The binder studied here, a nanobody, covered a largely helical face of the bacterial transcriptional repressor SdpR and reached onto the adjoining strands. This surface was rich in lysine and arginine, set around an exposed phenylalanine and methionine. All structures and binding effects described below were computed, and none was measured.

Target sequence: MTFCIEYVTIRSHMQTTHSKFAPGDGSTLPVNDAVWAALSDASRRRILDLLRKKSMTTSELCKCFEFSRFAVMKHLKTLQKGGLVVVERRGRERINHLNPIPLQTMYRRWIRPFEQIPADRLLRLKSIAESTTES

Starting binder sequence: EVQLVESGGGLVQPGGSLTLSCAASGFTGTIDIMAWYRQAPGKKRELVAGIMDDGFTDYADSVKGRFTISRDNAKNSVYLQMNSLRAEDTAVYYCAADRIDAEYMDDIIYWGQGTLVTVSS

Structure prediction before any mutation:
């Protein structure tokens, strides 16, 4: 059963696997680096975990953190620019919604291809890493 | 060339009112966050109020109910209406603009030169 052949996209990946693809190629959005930068901060990852459970207002999110309310506003704007948060204004409220699409795109491009490394290779790498014993 | 120009500071009696204005130039598009900070003699600069490009506002506890921040996105201008002024509000007030670069995620904060507000006792 060749369940993953077309999915693996081997032909497109094998033909153009080098980072020679210009970042501005029409097949990739210019926000790819923005997603990585948005995820690089622990507080922003915590915000995403909260929003995964339910959408929340900016005021509600400010109550969830010990750091300043202005810092929460900056984090949310950073997440919005990374495409991970979509904002809905409803009267005076600012409702933050998780947008999972950039994460799914990142998963397909940067995580899923590496899951297919053969198990024997993974065991060999583990053995090499553990050979550097600590005192 | 990015510039922030404050105006509206001055001498006012306790209980009085002032409106501070700040015009930002040299920016392309809408500035993500604009804010007012203040620095009293011998103290650290502190946030007074901030406003996001979508109109969401936040205030320091010491000024809630007395100060109102607003902005005009078309002009890249921010305003601070200060009512019920007190001696402890005496400070140099600074306009700040924070443009978050989505590609590099660098916080680039631009500062005005400040405008003095003195509340006479």
């Amino acid at each position: 059963m060749t369940f993953c052949i077309e999915y693996v996209t081997i032909r497109s990946h094998m033909q153009t696997t080098h980072s020679k693809f210009a970042p501005g190629d029409g097949s990739t959005l210019p926000v790819n680096d923005a997603v990585w930068a948005a995820l690089s901060d622990a507080s922003r990852r915590r915000i995403l975990d909260l929003l995964r459970k339910k959408s929340m207002t900016t005021s509600e999110l400010c109550k969830c953190f010990e750091f300043s309310r202005f810092a929460v506003m900056k984090h949310l704007k950073t997440l919005q620019k990374g495409g991970l948060v979509v904002v809905e204004r409803r009267g005076r409220e600012r409702i933050n919604h998780l947008n999972p699409i950039p994460l799914q795109t990142m998963y397909r491009r940067w995580i899923r291809p590496f899951e297919q490394i053969p198990a024997d290779r993974l065991l060999r790498l583990k053995s090499i890493a553990e050979s550097t014993t600590e005192s | 060339e990015v510039q922030l120009v404050e105006s509206g500071g001055g001498l006012v009696q306790p209980g009085g009112s002032l409106t501070l204005s700040c015009a930002a130039s040299g920016f392309t598009g809408t500035i993500d966050i604009m804010a007012w900070y203040r620095q009293a003699p011998g103290k650290k600069r502190e946030l007074v109020a901030g406003i996001m490009d979508d109109g969401f506002t936040d205030y320091a506890d010491s000024v809630k109910g007395r100060f109102t921040i607003s902005r005009d996105n078309a002009k890249n201008s921010v305003y601070l209406q200060m009512n019920s002024l007190r001696a402890e509000d005496t400070a140099v007030y600074y306009c700040a603009a924070d443009r978050i670069d989505a590609e590099y995620m660098d916080d680039i904060i631009y500062w005005g030169q400040g405008t003095l507000v003195t509340v006479s006792s």

Each variant was built from and compared with the template, the best design up to that point. All mutations were in the binder.

## Variant 1: p.Asp32Gly and p.Asp53Ile

The mutant carrying p.Asp32Gly and p.Asp53Ile was predicted to be strongly affinity-reducing. Asp32 in CDR1 had formed a salt bridge with target Lys81, and Asp53 in CDR2 another with target Lys77. The variant could not be placed reliably on the target. Losing both charge pairs was a plausible cause, although their contributions could not be separated.

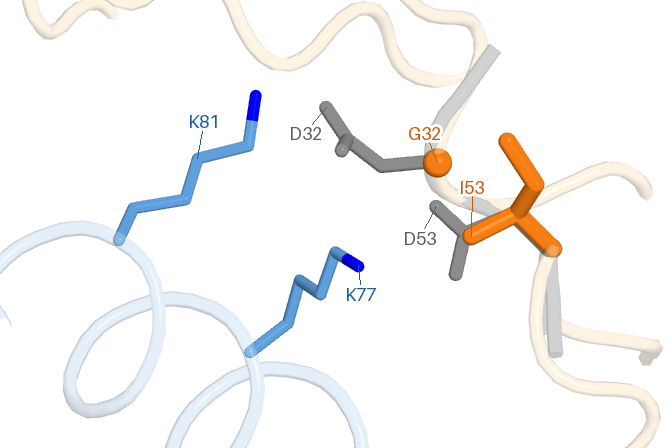
Mutations p.Asp32Gly and p.Asp53Ile are overlaid on the template pose, with old side chains gray, new ones orange, and target Lys77 and Lys81 blue. These views use one predicted model apiece and draw its polar contacts as dashes; only those that persist from model to model count as bonds in the text.

## Variant 2: p.Met52Tyr and p.Ala102Trp

Where p.Met52Tyr and p.Ala102Trp were made, predicted affinity fell. Met52 in CDR2 had nestled among target Met73, Lys77 and Arg94, while Ala102 in CDR3 lay against target Lys81. No dependable pose emerged, and either aromatic ring may have been too bulky.

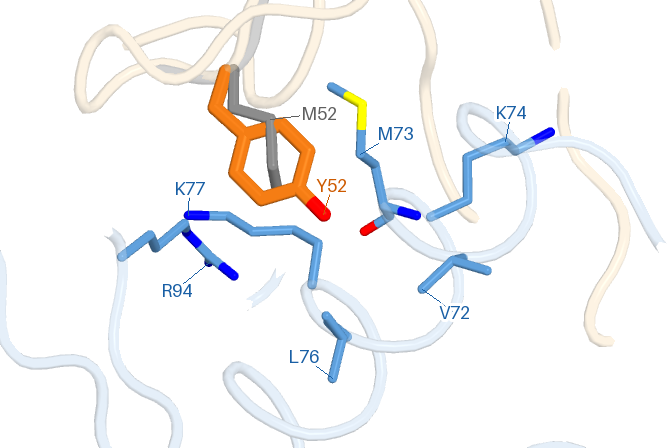
Mutation p.Met52Tyr is overlaid on the template pose beside target Met73, Lys77 and Arg94.

## Variant 3: p.Ile109Asp

According to the prediction, p.Ile109Asp made the binder no better or worse at holding the target. Ile109 in CDR3 had only grazed target Lys74, and the aspartate found no lasting partner, so little seemed to be at stake. The template was retained.

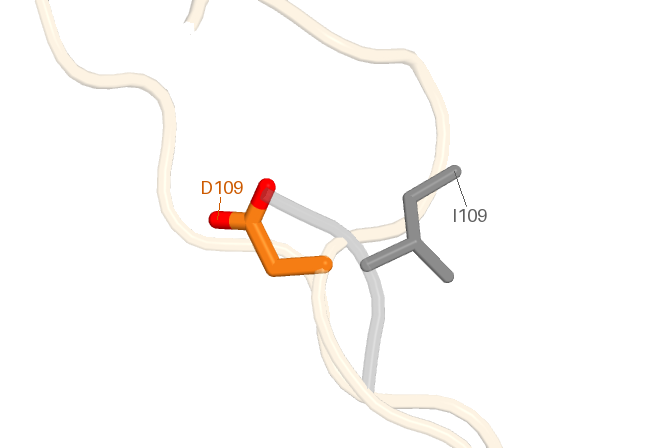
Mutation p.Ile109Asp is shown with the template overlaid on the new pose and no target residue near enough to draw.

## Variant 4: p.Met105Gly

Given p.Met105Gly, binding was expected to improve, and this variant became the template. Met105 in CDR3 had rested on target Ala34, Ala37 and Thr78, whereas glycine only brushed target Ala37, Arg44 and Thr78. Reduced contact did not explain the gain, though glycine may have relieved crowding or relaxed the loop.

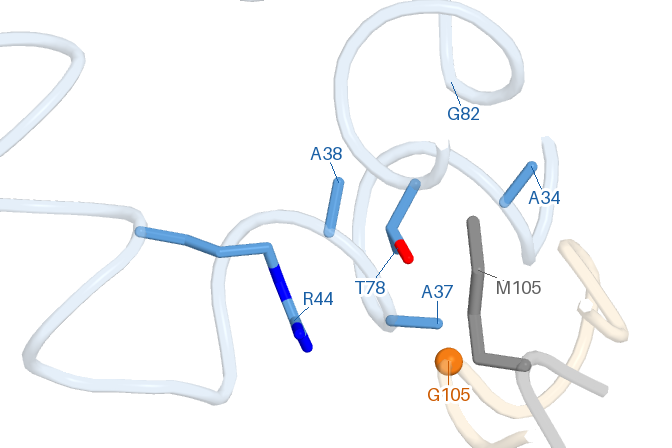
Mutation p.Met105Gly is shown with target Ala34, Ala37, Arg44 and Thr78.

## Variant 5: p.Met52Gln

Relative to the template, p.Met52Gln gave a poorer predicted binder. Methionine had lain against target Met73, Lys77 and Arg94, and the variant's placement was uncertain. Glutamine is similar in length but polar, which suggested that this site preferred a nonpolar chain.

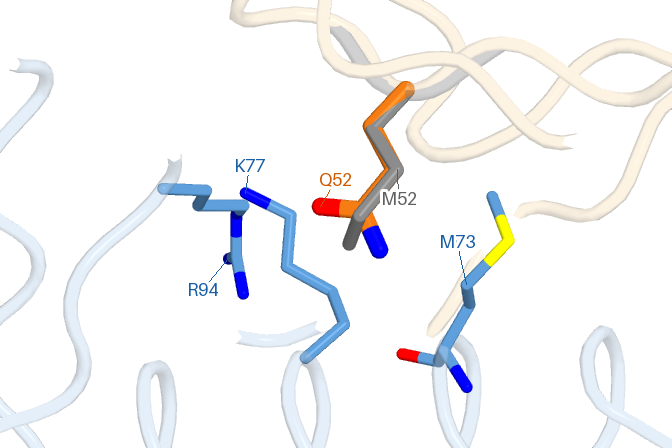
Mutation p.Met52Gln is overlaid on the template pose among target Met73, Lys77 and Arg94.

## Variant 6: p.Asp54Glu and p.Gly105Tyr

Computed affinity after p.Asp54Glu and p.Gly105Tyr stood far below that of the template. Asp54 in CDR2 had paired with target Arg89 and Arg94, also making a backbone hydrogen bond with the former. No trustworthy pose was obtained. The longer acid may have disturbed this network, or tyrosine may have crowded the space near target Thr78.

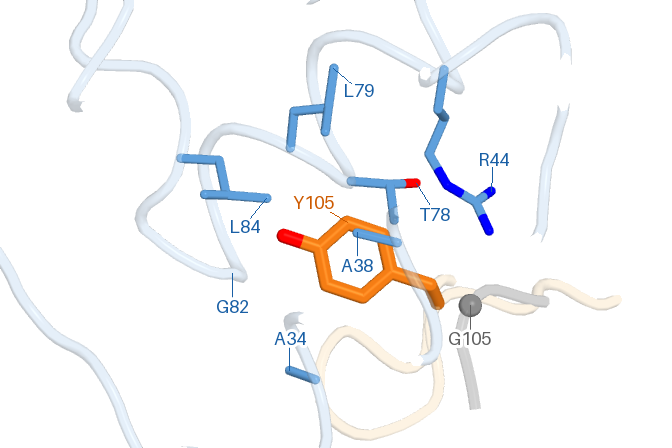
Mutation p.Gly105Tyr is shown with target Ala34, Arg44 and Thr78.

## Variant 7: p.Asp32Glu

The prediction classified p.Asp32Glu as affinity-reducing. Like aspartate, glutamate leaned on target Lys77 and formed a salt bridge with target Lys81, so the contacts did not account for the loss. Ordering a longer, more flexible side chain may have carried a cost.

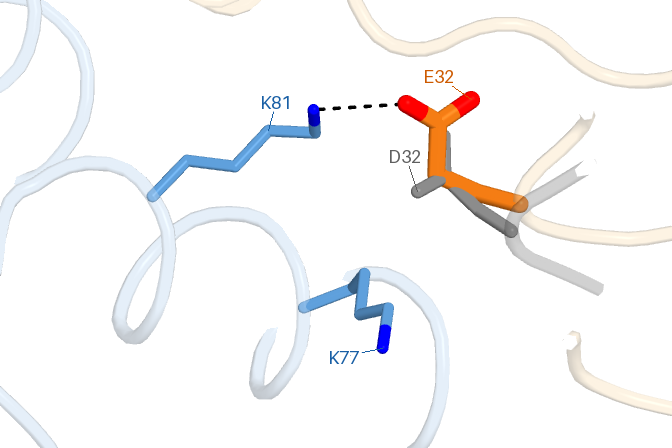
Mutation p.Asp32Glu is shown beside target Lys77 and Lys81.

## Variant 8: p.Gly55Ser

Where p.Gly55Ser was made, modelled affinity was preserved. Both residues merely skimmed target Arg89 from CDR2, and although neighbouring binder Phe56 lost its contact with target Met73, a small side chain appeared tolerable. The serine was not carried forward.

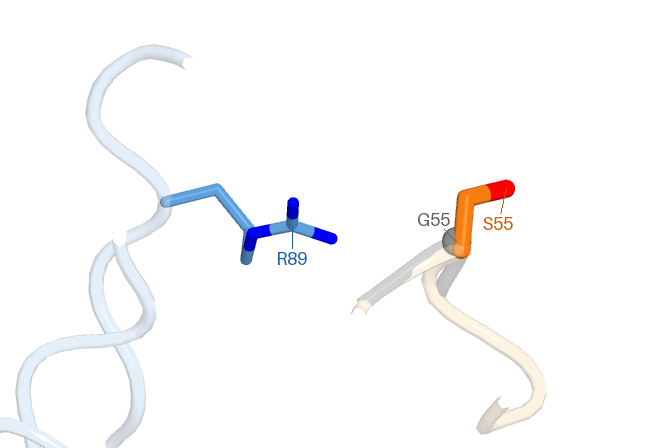
Mutation p.Gly55Ser is shown near target Arg89, with the template overlaid on the new pose.

## Variant 9: p.Asp54Leu and p.Tyr104Glu

Together, p.Asp54Leu and p.Tyr104Glu were predicted to make the binder much worse at holding the target. No reliable complex was obtained. Leucine could not replace the salt bridges to target Arg89 and Arg94, whereas Tyr104 in CDR3 had scarcely reached target Ala37. The lost aspartate was therefore the likelier cause, though it was not isolated.

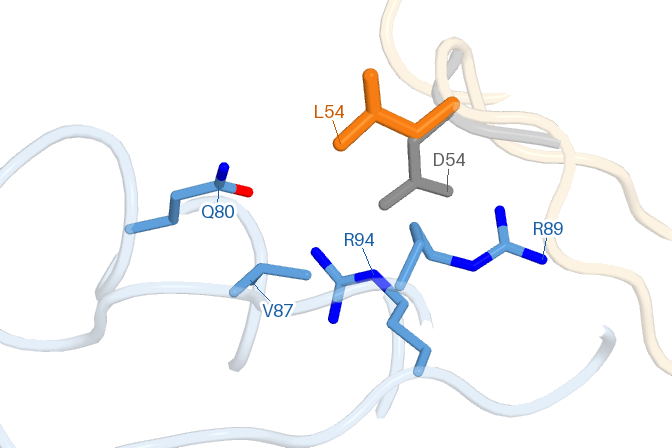
Mutation p.Asp54Leu is overlaid on the template pose beside target Arg89 and Arg94.

## Variant 10: p.Thr57Ala and p.Ile109Asp

Given p.Thr57Ala and p.Ile109Asp, the model expected improved binding, and both entered the template. Neither Ala57 in CDR2 nor Asp109 engaged the target consistently, so direct contacts offered no explanation, but the pose shifted. Since p.Ile109Asp alone had been neutral in an earlier template, the gain may have required p.Thr57Ala or the combination.

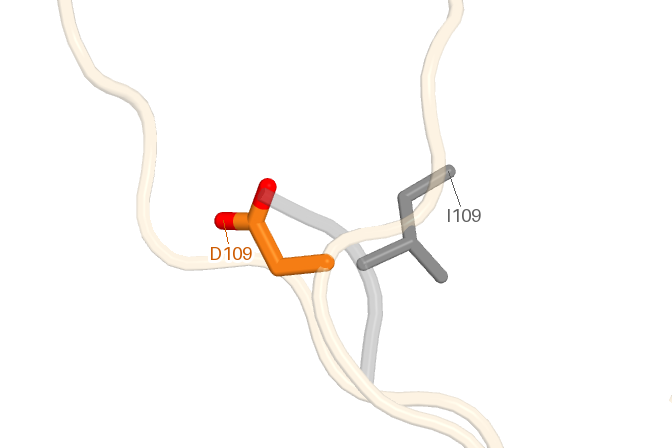
Mutation p.Ile109Asp is shown with the preceding template overlaid on the new pose and no target residue within drawing range.

## Variant 11: p.Asp54Glu

Relative to the new template, p.Asp54Glu produced a far poorer predicted binder. Glutamate kept the salt bridge to target Arg94 but exchanged target Arg89 for Lys77, giving up the backbone hydrogen bond. Binder Met52 and Ile100 also lost packing against target Lys77 and Lys81, respectively. Charge alone was apparently insufficient, and the shorter reach of aspartate seemed to suit the arginine pair.

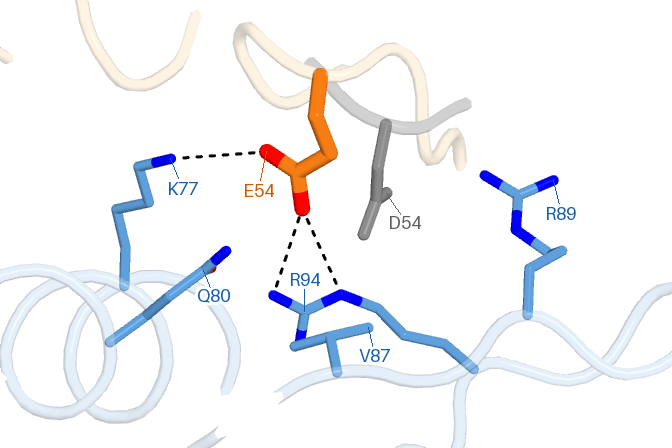
Mutation p.Asp54Glu is shown with target Lys77, Arg89 and Arg94.

## Variant 12: p.Ile100Asp and p.Glu103Asp

Predicted affinity after p.Ile100Asp and p.Glu103Asp stood about level with that of the template, which was kept. Ile100 in CDR3 had lain across target Lys74, Lys77, Thr78 and Lys81. In a shifted pose, Asp100 instead formed a salt bridge with target Lys81, perhaps offsetting the lost packing and backbone hydrogen bond. Binder residue 103 remained peripheral.

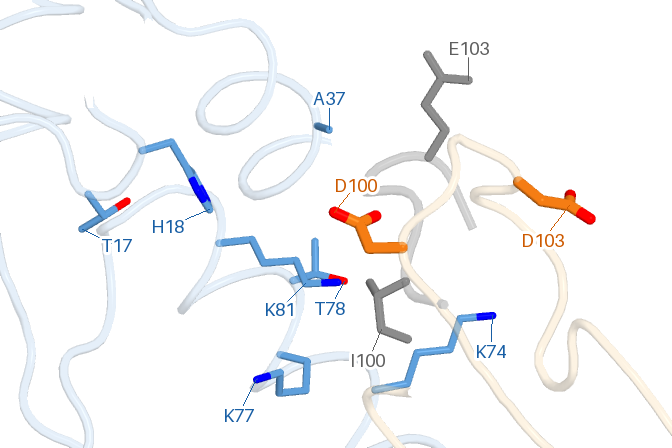
Mutations p.Ile100Asp and p.Glu103Asp are shown with target Ala37, Lys74, Lys77, Thr78 and Lys81.

## Variant 13: p.Glu103Asp

Alone, p.Glu103Asp was computed to be affinity-neutral and was not adopted. Glutamate had grazed target Ala37, and aspartate made similarly faint contact with target Asp33, Ala34 and Ala37, consistent with a position on the rim. Binder Ile100 lost its packing against target Lys81 without evident penalty.

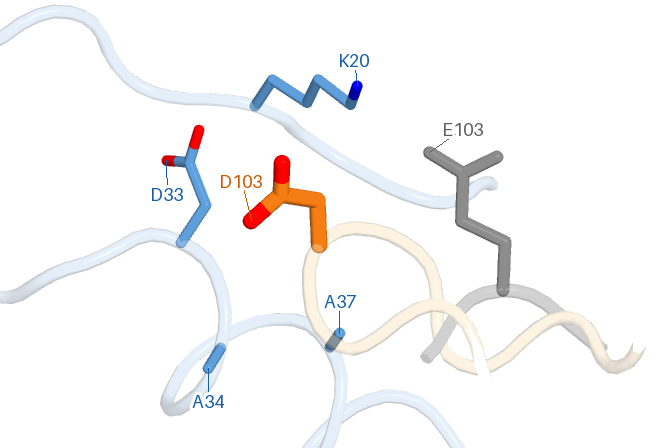
Mutation p.Glu103Asp is shown near target Asp33, Ala34 and Ala37, with the template overlaid on the new pose.

## Variant 14: p.Asp54Pro

Where p.Asp54Pro was made, predicted affinity dropped steeply. The variant had no well-defined placement. Proline offered no charge to target Arg89 and Arg94, and its constrained backbone may also have distorted CDR2.

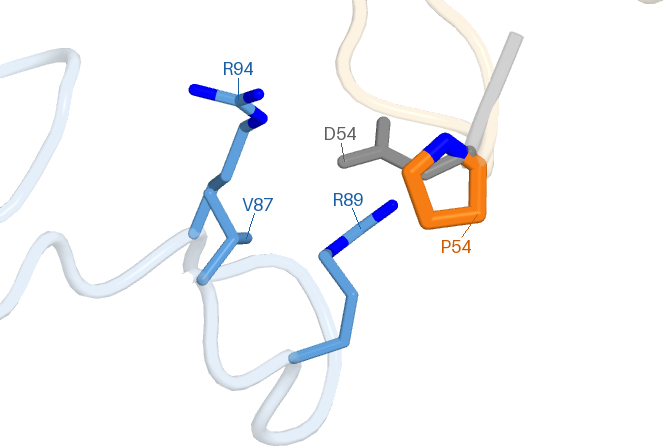
Mutation p.Asp54Pro is overlaid on the template pose near target Val87, Arg89 and Arg94.

## Variant 15: p.Asp98Ala

According to the prediction, p.Asp98Ala made the binder better at holding the target, and it was carried forward. Asp98 in CDR3 had formed a salt bridge with target Lys74, whereas alanine sat against both that lysine and target Phe70. Binder Asp107 gained packing against the same lysine, while framework Leu47 parted from the phenylalanine. A methyl group may have suited the aromatic neighbour better than a carboxylate, which is costly to desolvate, particularly with another acid available to the lysine.

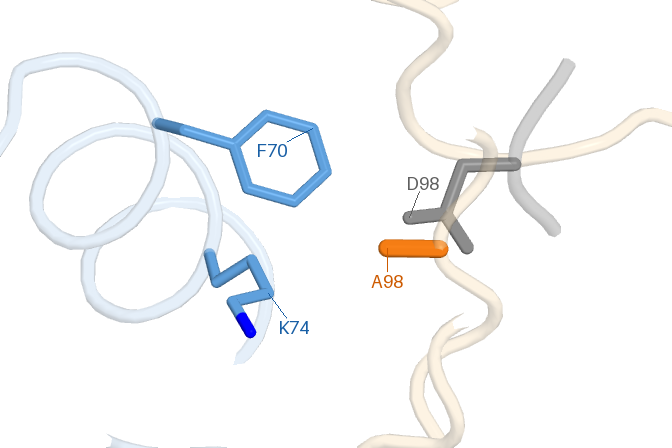
Mutation p.Asp98Ala is shown with target Phe70 and Lys74.

## Variant 16: p.Ile100Val

Given p.Ile100Val, expected binding was essentially unaltered, and isoleucine stayed in the template. Valine no longer packed against target Lys81 but preserved the backbone hydrogen bond to it, along with contacts to target Lys74, Lys77 and Thr78. The smaller branched chain apparently sufficed.

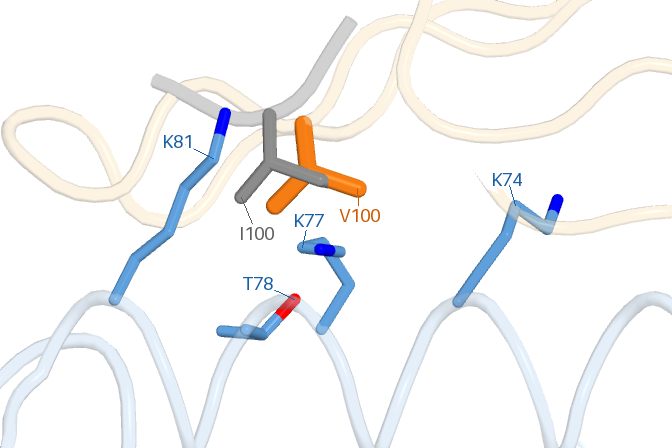
Mutation p.Ile100Val is shown with target Lys74, Lys77, Thr78 and Lys81.

## Variant 17: p.Asp58Trp

Relative to the template, p.Asp58Trp was modelled as a much poorer binder. Asp58 in CDR2 had formed a salt bridge with target Arg69. Tryptophan spread over target Arg69, Phe70 and Met73, and binder Tyr59 gained a backbone hydrogen bond to that arginine. The broader contact seemingly could not compensate for the lost charge pair.

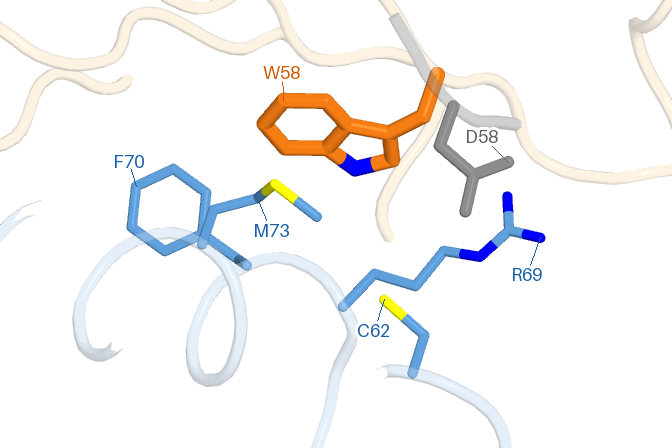
Mutation p.Asp58Trp is shown with target Arg69, Phe70 and Met73.

## Variant 18: p.Ile100His

Computed affinity after p.Ile100His stood far below that of the template. Histidine lost the packing against target Lys74 and Thr78, and the backbone hydrogen bond moved from target Lys81 to Thr78. Other CDR3 contacts rearranged, with binder Ala102 leaving target Lys81. Since valine and aspartate had been tolerated, ring bulk seemed a likelier cause than polarity.

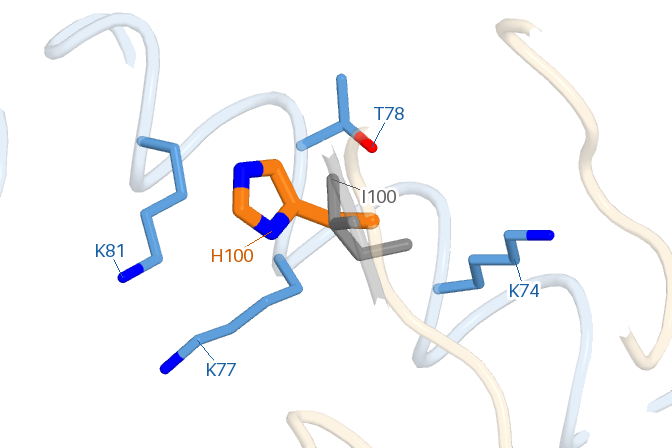
Mutation p.Ile100His is shown with target Lys74, Lys77, Thr78 and Lys81.

## The final design and the preferences of SdpR

Variant 15 was the best overall, combining p.Thr57Ala, p.Asp98Ala, p.Met105Gly and p.Ile109Asp. It was predicted to bind far better than the starting design, and its interface was modelled with confidence.

Final binder sequence: EVQLVESGGGLVQPGGSLTLSCAASGFTGTIDIMAWYRQAPGKKRELVAGIMDDGFADYADSVKGRFTISRDNAKNSVYLQMNSLRAEDTAVYYCAAARIDAEYGDDIDYWGQGTLVTVSS

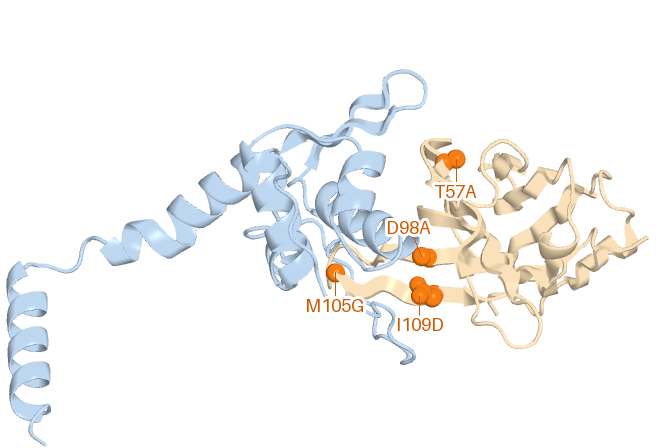
The final complex is shown with the target pale blue, the binder pale orange and side chains differing from the start as orange spheres.

The predictions favored short acidic side chains facing the target's basic residues. Binder Asp32 paired with target Lys81, Asp53 with target Lys77, Asp54 with target Arg89 and Arg94, and Asp58 with target Arg69. In the final complex, binder Asp107 and Asp109 both paired with target Lys74. The evidence was strongest at binder position 54, where every variant lacking aspartate fared far worse.

Between these charges, the predictions favored nonpolar packing. Binder Ile33, Ala35 and Phe56, which were never varied, covered target Phe70 and Met73. Methionine was preferred at binder position 52, alanine at 98 and glycine at 105, while isoleucine or valine served at 100. The changes to avoid were lengthening the acids at binder positions 32 and 54, making 52 polar, and placing bulky rings at 58 or 100.